The target is a DUF4440 domain-containing protein.

Target sequence: MIINKLNEIDEIINRETKAWDTKDVELLLSIFHPDIVWFWPKKNDSHNPLDWESPLGKFNYERWKGIYLEMFSKYKLLKNDRKTVDIKMTKDGNGAFAVVDIDTTWEGEGGKKIHWFGRTGKTYVKRDQEWKLISHFGPLLY

Starting minibinder sequence: DEAIDTLTRAFRENVRIFREFRSEDPNSEAVREISLRVRIILSQLERFLGEDDPLVKEFREMIK

Here is the predicted structure of the unmutated complex.
């Protein structure tokens, strides 16, 4: 039972990767819990997570959809290496924590590059028989 | 207001996960990492509500 639930977390992590790789906004948003919080380091502040920001603000399906559609229309994905480092489950099987290291590069107009690099932490909750991502933190640089 | 409600619900879920893992192995890397995450959410709540808000004080005690 616990091994099967770890596979379920691997599946939602991989589904998120697929959503990024294929620029599938609906698939990406389907992963998010309505109460998701998404925290990201400020410029050159990857070592002080208490000052990180929430660049997308409060989750709103239509607003986040618009943001991702615009991003995907303007940027080409050059590299998206994601490595699951650890997954842990609560005893009741309805909560999980995962560590995923990322190395992602986007290229925009004029060859401008955006690099997402470091360690991320992700929490998941199971509601109505479905796993949903309820928090994302990172990437943290060592 | 809706941002505060969202952060509060997220905090409670993350703290539930944190406490479970801490009770199993307080020295694990997972406990260290999720502890940091719950503190980030709390920091945002402090910015909205203030350090002396009863909810902030309650949440601070929950992660000790």
């Amino acid at each position: 039972m616990i091994i099967n639930k770890l596979n379920e977390i691997d599946e939602i992590i991989n589904r998120e990767t697929k959503a990024w790789d294929t620029k599938d906004v609906e698939l990406l948003l389907s992963i998010f819990h309505p109460d998701i919080v998404w925290f990201w380091p400020k410029k050159n502040d990857s070592h002080n997570p208490l000052d990180w920001e929430s660049p997308l603000g409060k989750f709103n399906y239509e607003r986040w959809k618009g943001i991702y559609l615009e991003m995907f229309s303007k940027y080409k994905l050059l590299k998206n290496d994601r490595k699951t480092v650890d997954i842990k489950m609560t005893k009741d099987g309805n909560g999980a924590f995962a560590v995923v290291d990322i190395d992602t590069t986007w290229e925009g107009e004029g060859g401008k590059k955006i690099h997402w690099f470091g360690r991320t932490g992700k929490t998941y909750v199971k509601r109505d028989q479905e796993w949903k991502l309820i928090s994302h933190f990172g990437p943290l640089l060592y | 207001d809706e941002a505060i409600d969202t952060l509060t619900r997220a905090f409670r879920e993350n703290v539930r996960i944190f406490r479970e893992f801490r009770s199993e192995d307080p020295n694990s890397e997972a406990v260290r990492e999720i502890s940091l995450r719950v503190r980030i959410i709390l920091s945002q709540l402090e910015r909205f509500l203030g350090e002396d808000d009863p909810l902030v004080k309650e949440f601070r005690e929950m992660i000790k």

Every structure and outcome here comes from computation, and none has been confirmed by experiment.

## Trial 1: E33K and I40V

E33K reverses a charge and I40V shortens a hydrophobic side chain, both in the binder's second helix. The starting design, our first incumbent, has no dependable placement on the target, so neither old residue has known partners. Is this a predicted gain or loss for binding? Seemingly a loss. The variant is also unplaced, leaving no contacts to explain why.

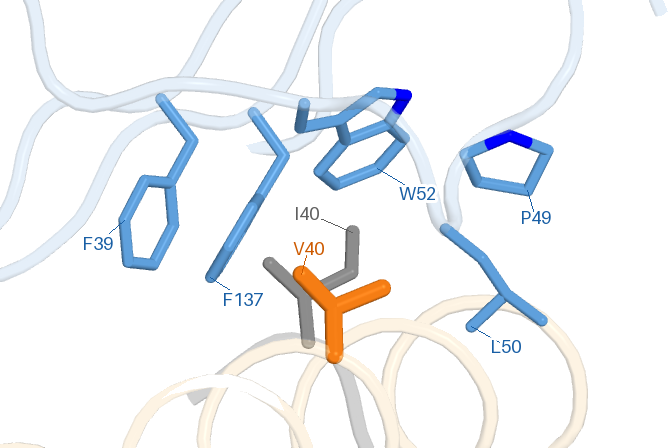
Close-up of I40V with target Phe39, Pro49 and Trp52, showing the old side chain in gray, the new in orange and target residues in blue. These views use one predicted model apiece and draw its polar contacts as dashes; the description keeps to bonds found in a majority of the models.

## Trial 2: E2Q, E13I and E20W

These edits replace three first-helix glutamates, all without established contacts. Does the variant bind less well than the incumbent in the model? Yes, less well. Trading charge for a greasier helix yields no settled pose.

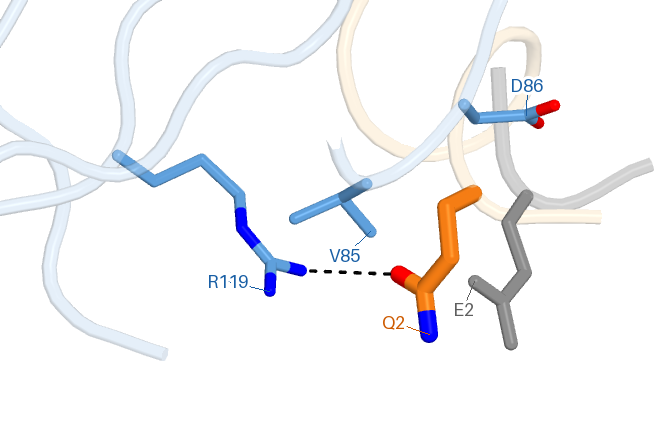
E2Q with target Val85, Asp86 and Arg119, the old binder overlaid on the new pose.

## Trial 3: E20K and I41Y

E20K flips a first-helix charge and I41Y adds an aromatic ring to the second helix, again at sites with unknown partners. Is the variant predicted to bind more strongly? No, it appears to bind more weakly. Its position remains uncertain, and so does the cause.

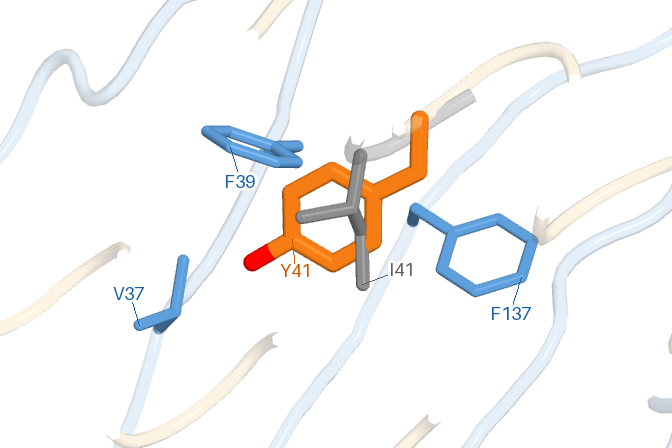
I41Y with target Val37, Phe39 and Phe137, the old binder overlaid on the new pose.

## Trial 4: E2W, S43W and R47M

Large hydrophobic side chains replace polar ones on both helices, none with reliable contacts. Would modelled binding be weaker or stronger? Weaker, most likely. The binder still does not settle, suggesting that added bulk alone is not enough.

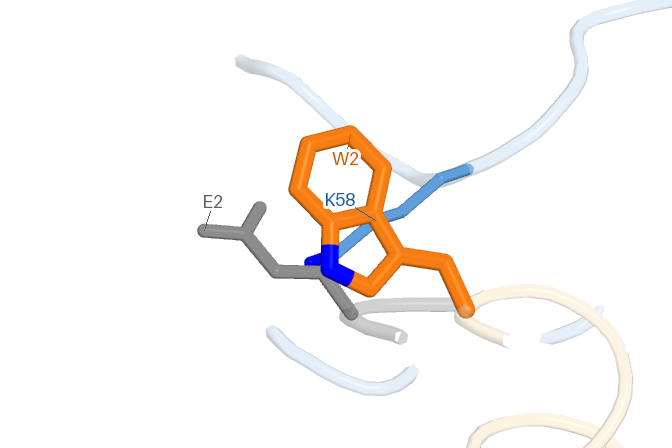
E2W with target Lys58.

## Trial 5: L7V, R9Q and N14Q

In the still unplaced first helix, L7V trims a side chain, R9Q removes a charge and N14Q lengthens an amide. Would you expect a gain or a loss for binding? The prediction is a loss, with no trustworthy pose to explain it.

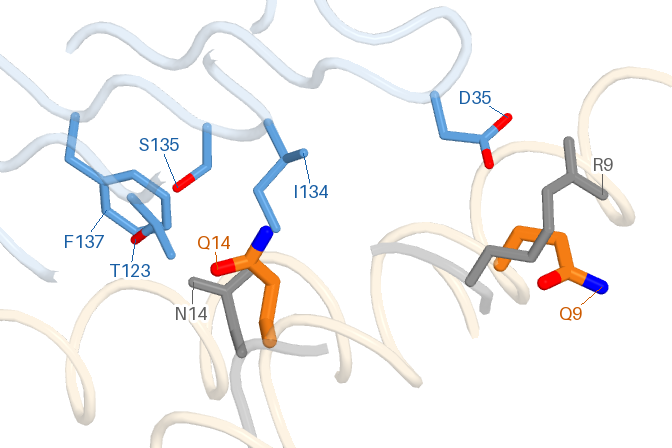
N14Q and R9Q with target Asp35, Thr123 and Ser135.

## Trial 6: I40R and R47L

These second-helix edits swap hydrophobic and charged character at sites with no assigned partners. Is the variant predicted to bind less well than the incumbent? No, about as well, and the starting design stays.

Contacts do emerge. Binder Arg40 lies against target Phe39, Pro49, Trp52 and Phe137 and hydrogen-bonds to the backbone of Pro49 and Trp52, while binder Leu47 finds no lasting partner. The cost of putting a charge among rings may offset those bonds.

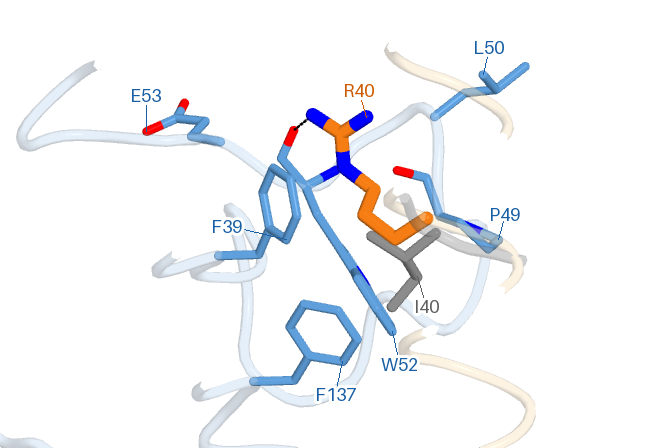
I40R with target Phe39, Pro49, Trp52 and Phe137.

## Trial 7: T6S and L36F

T6S removes a methyl group from the first helix, and L36F puts a ring on the second. Neither old residue has a defined contact. Is the variant predicted to bind more strongly? Yes, far more strongly, and it becomes the incumbent.

Binder Ser6 hydrogen-bonds to target Asp35, and binder Phe36 nestles against target His47, Pro49, Trp52 and Leu140. A broad ring plausibly suits these ring-rich loops, and an anchor on each helix may fix the pose, though the credit cannot be divided.

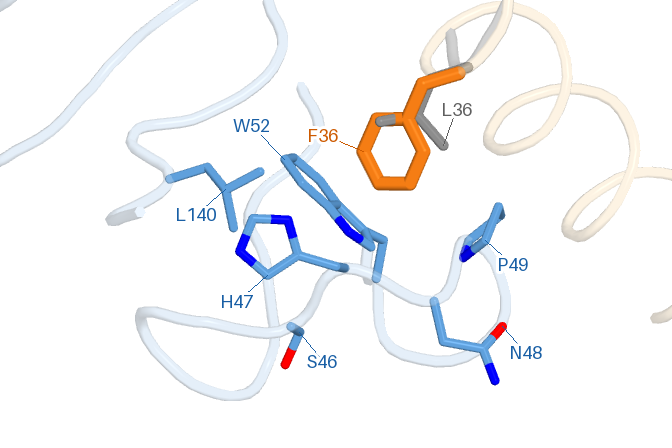
L36F with target His47, Pro49, Trp52 and Leu140.

## Trial 8: I17L and F21W

In the binder's first helix, Ile17 touches target Thr90 and Gly95, and Phe21 rests on target Lys88, Met89, Thr90 and Phe97. Would I17L with F21W make computed binding weaker or stronger? Much weaker, most likely. The defined pose disappears. Both edits keep hydrophobic character, so this patch may demand a particular shape.

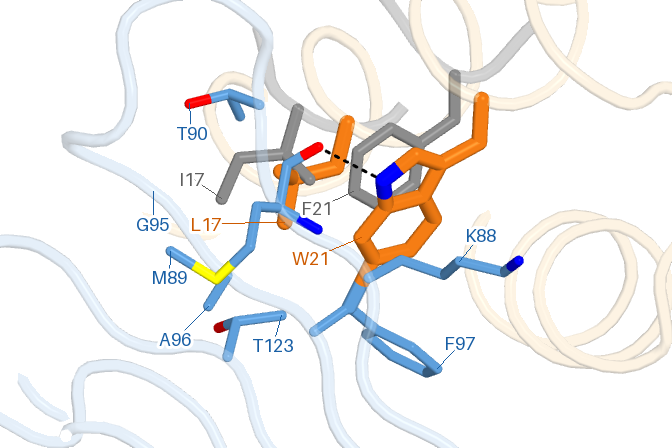
F21W and I17L with target Lys88, Thr90, Gly95 and Phe97.

## Trial 9: E13M, R16I and F21W

F21W now accompanies E13M and R16I. Binder Glu13 touches target Val125 and Ile134, and binder Arg16 forms a salt bridge with target Asp92. Is this a gain or a loss for predicted binding? Seemingly a large loss, and the pose dissolves again. The shared tryptophan is suspect, though losing the salt bridge could also matter.

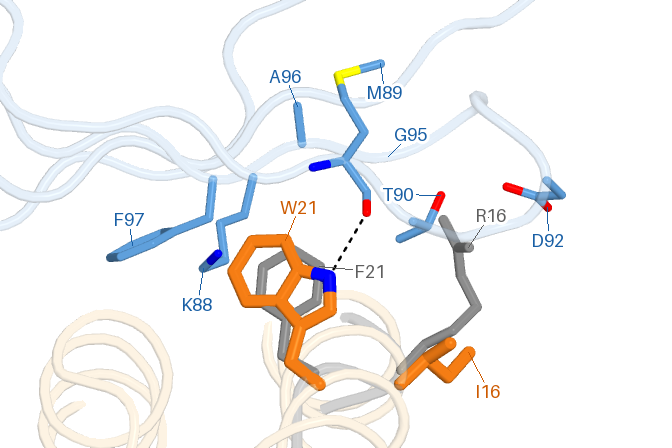
F21W and R16I with target Lys88, Thr90, Asp92 and Phe97.

## Trial 10: A3W and S43A

Binder Ala3 touches target Lys58, and binder Ser43 hydrogen-bonds to the backbone of target Pro49. With A3W and S43A, is binding expected to fall below the incumbent's? No, it improves, and both edits carry forward.

Binder Trp3 spreads across target Val37, Ser54, Gly57 and Lys58, while Ala43 leans on target Pro49. Binder Ser6 gains a hydrogen bond to target Lys58, and Leu7 reaches target Phe39. The extra buried surface probably outweighs the lost backbone bond.

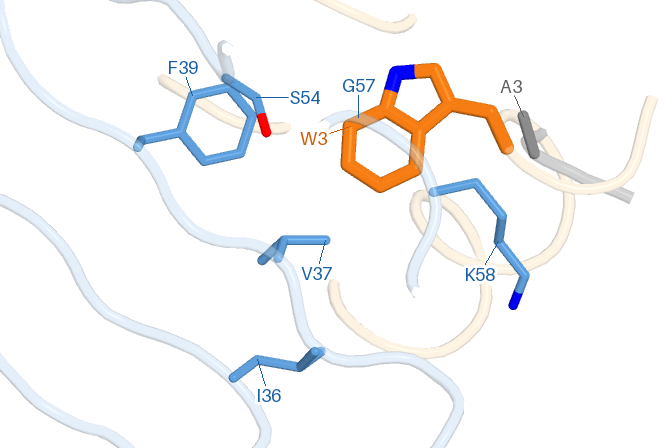
A3W with target Val37, Ser54, Gly57 and Lys58.

## Trial 11: R9Y, E13Y and F36L

Binder Arg9 pairs with target Asp35 but sits near the like-charged Lys58. Binder Glu13 touches target Val125 and Ile134, and Phe36 meets target His47, Pro49 and Trp52. Are R9Y, E13Y and F36L predicted to strengthen binding? No, they appear to weaken it, and are dropped.

Binder Tyr9 hydrogen-bonds to target Arg127, and Tyr13 to the backbone of target Asn94 and Tyr124. However, binder Leu36 only grazes its loops, and the salt bridges to target Asp35 and Asp92 vanish. These losses may outweigh the new bonds.

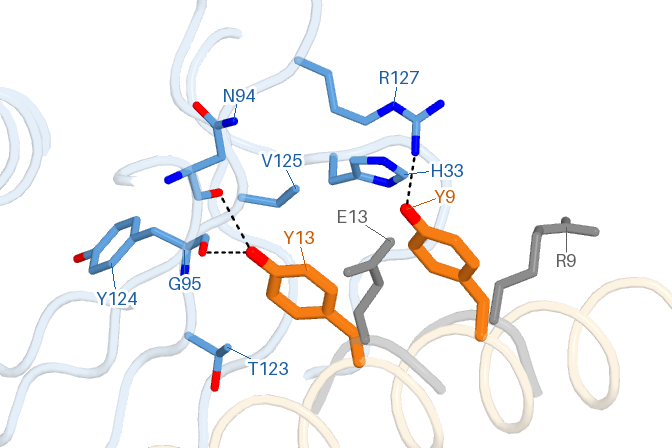
E13Y and R9Y with target Asn94, Tyr124, Val125 and Arg127.

## Trial 12: S6T and F36L

These edits restore two starting residues. Binder Ser6 currently hydrogen-bonds to target Asp35 and Lys58, while Phe36 contacts target His47, Pro49 and Trp52. Would the variant bind more weakly or more strongly in the model? More weakly, most likely.

Binder Thr6 touches target Asp35 but makes neither hydrogen bond, and Leu36 keeps only target His47. Leucine seems too small to span these loops, though it is never tested alone.

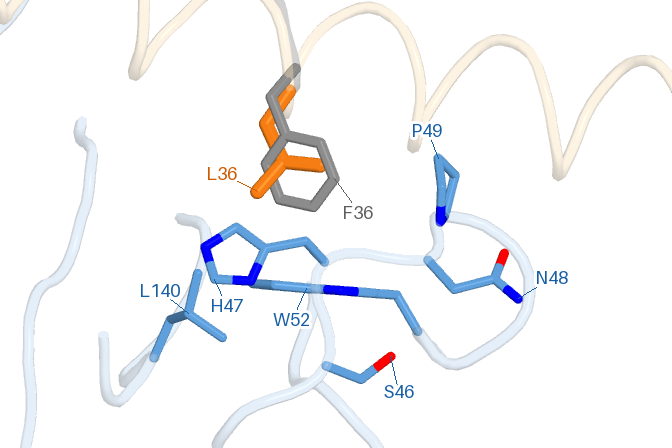
F36L with target His47, Pro49 and Trp52.

## Trial 13: E20S and I40W

Binder Glu20 touches target Thr90, and Ile40 sits among target Phe39, Pro49, Trp52 and Phe137. Do E20S and I40W bring a predicted gain or loss? Seemingly a loss.

Binder Ser20 adds a hydrogen bond to the backbone of target Lys91. Trp40 reaches target Val37, Glu53 and Ser54 but leaves Phe137, while binder Trp3 loses Val37 and Ser54. The tryptophans may be competing for the same surface.

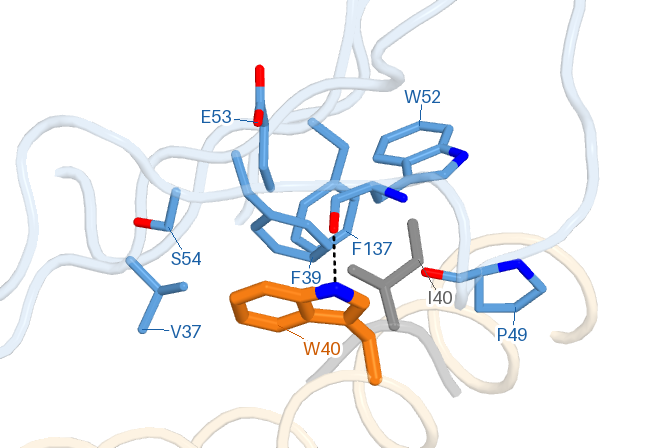
I40W with target Val37, Phe39, Trp52, Ser54 and Phe137.

## Trial 14: E20T and F21Q

E20T shortens the binder residue beside target Thr90, and F21Q replaces the ring against target Lys88, Met89, Thr90 and Phe97 with an amide. Is binding predicted to be poorer than the incumbent's? Yes, far poorer, and the binder loses its place. Every variant that replaces Phe21 fares this way, suggesting that both its size and its hydrophobicity matter.

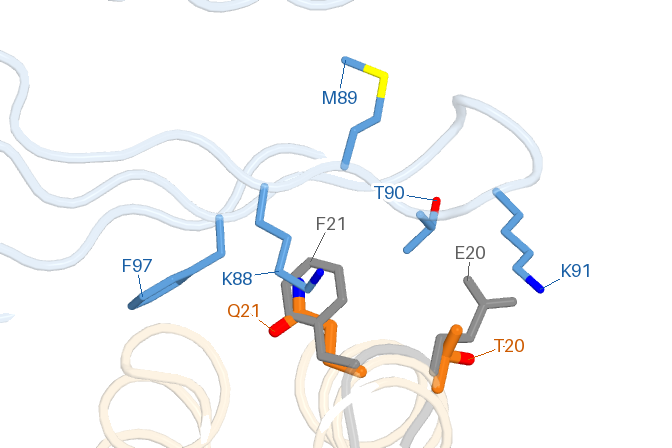
F21Q and E20T with target Lys88, Thr90 and Phe97, the variant overlaid on the earlier design's pose.

## Trial 15: R37M, V38A and Q44N

In the binder's second helix, Arg37 touches target Phe137 and hydrogen-bonds to Tyr142. Binder Val38 has no regular partner, and Gln44 touches target Phe39. Are R37M, V38A and Q44N predicted to strengthen binding? Yes, it appears so, and all three join the incumbent.

Binder Met37 lies along target Ser135, His136 and Phe137, a strand that may prefer an uncharged chain. Binder Asn44 keeps target Phe39 and adds a hydrogen bond to the backbone of Trp52, while Ala38 stays clear of the target. No edit can be credited alone.

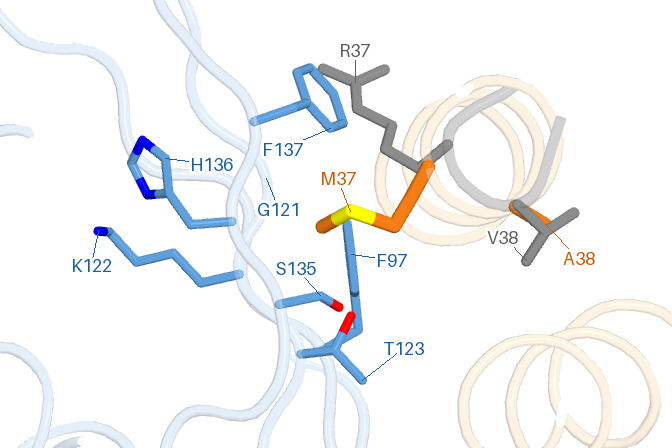
R37M and V38A with target Ser135, His136 and Phe137.

## Trial 16: E2K and D25E

Binder Glu2 touches target Lys58, and Asp25, in the binder's loop, forms a salt bridge with target Lys88. Would E2K and D25E make modelled binding weaker or stronger? Probably neither, so the incumbent stays.

Binder Lys2 only brushes target Lys58, and Glu25 preserves the salt bridge. These peripheral sites seem tolerant.

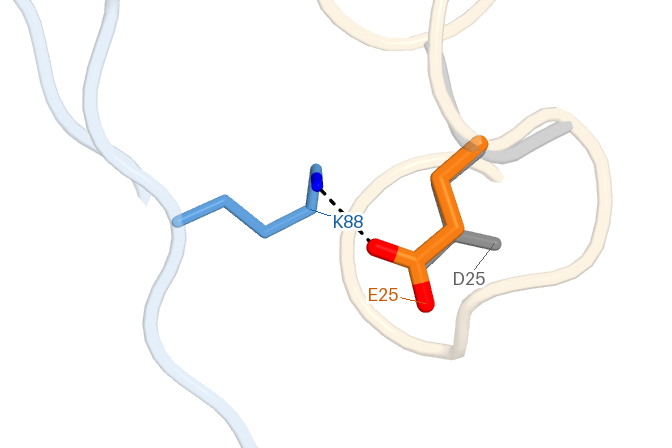
D25E with target Lys88.

## What this target wants

The best design comes from trial 15 and carries A3W, T6S, L36F, R37M, V38A, S43A and Q44N. It has a confidently modelled interface and is predicted to bind far better than the start.

Final sequence: DEWIDSLTRAFRENVRIFREFRSEDPNSEAVREISFMARIILANLERFLGEDDPLVKEFREMIK

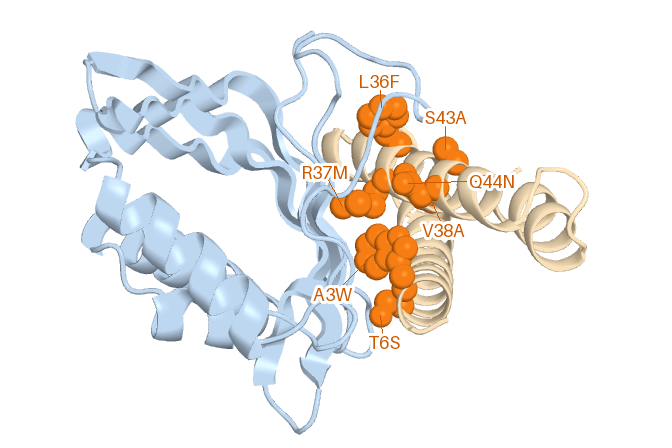
The final complex, with the target pale blue, the binder pale orange and side chains that differ from the start as orange spheres.

The predictions favor hydrophobic anchors that fit their sites, though edits always came in groups and single roles are inferred. On the binder's first helix, these are Trp3 over target Val37 and Lys58, and Ile17 and Phe21 around target Thr90. On the second, Phe36 and Ile40 meet target Pro49 and Trp52, Met37 covers target Phe137, and a small Ala43 fits beside target Pro49.

Polar partners complete the favored interface. Binder Ser6 and Arg9 engage target Asp35, Asn44 bonds to the backbone of target Trp52, and the acidic Glu24, Asp25 and Glu33 pair with target Lys91, Lys88 and Arg119, respectively.

The predictions discourage replacing binder Phe21, shrinking Phe36 to leucine, or crowding Trp3 with a tryptophan at position 40. New contacts seem to help only when the existing anchors stay seated.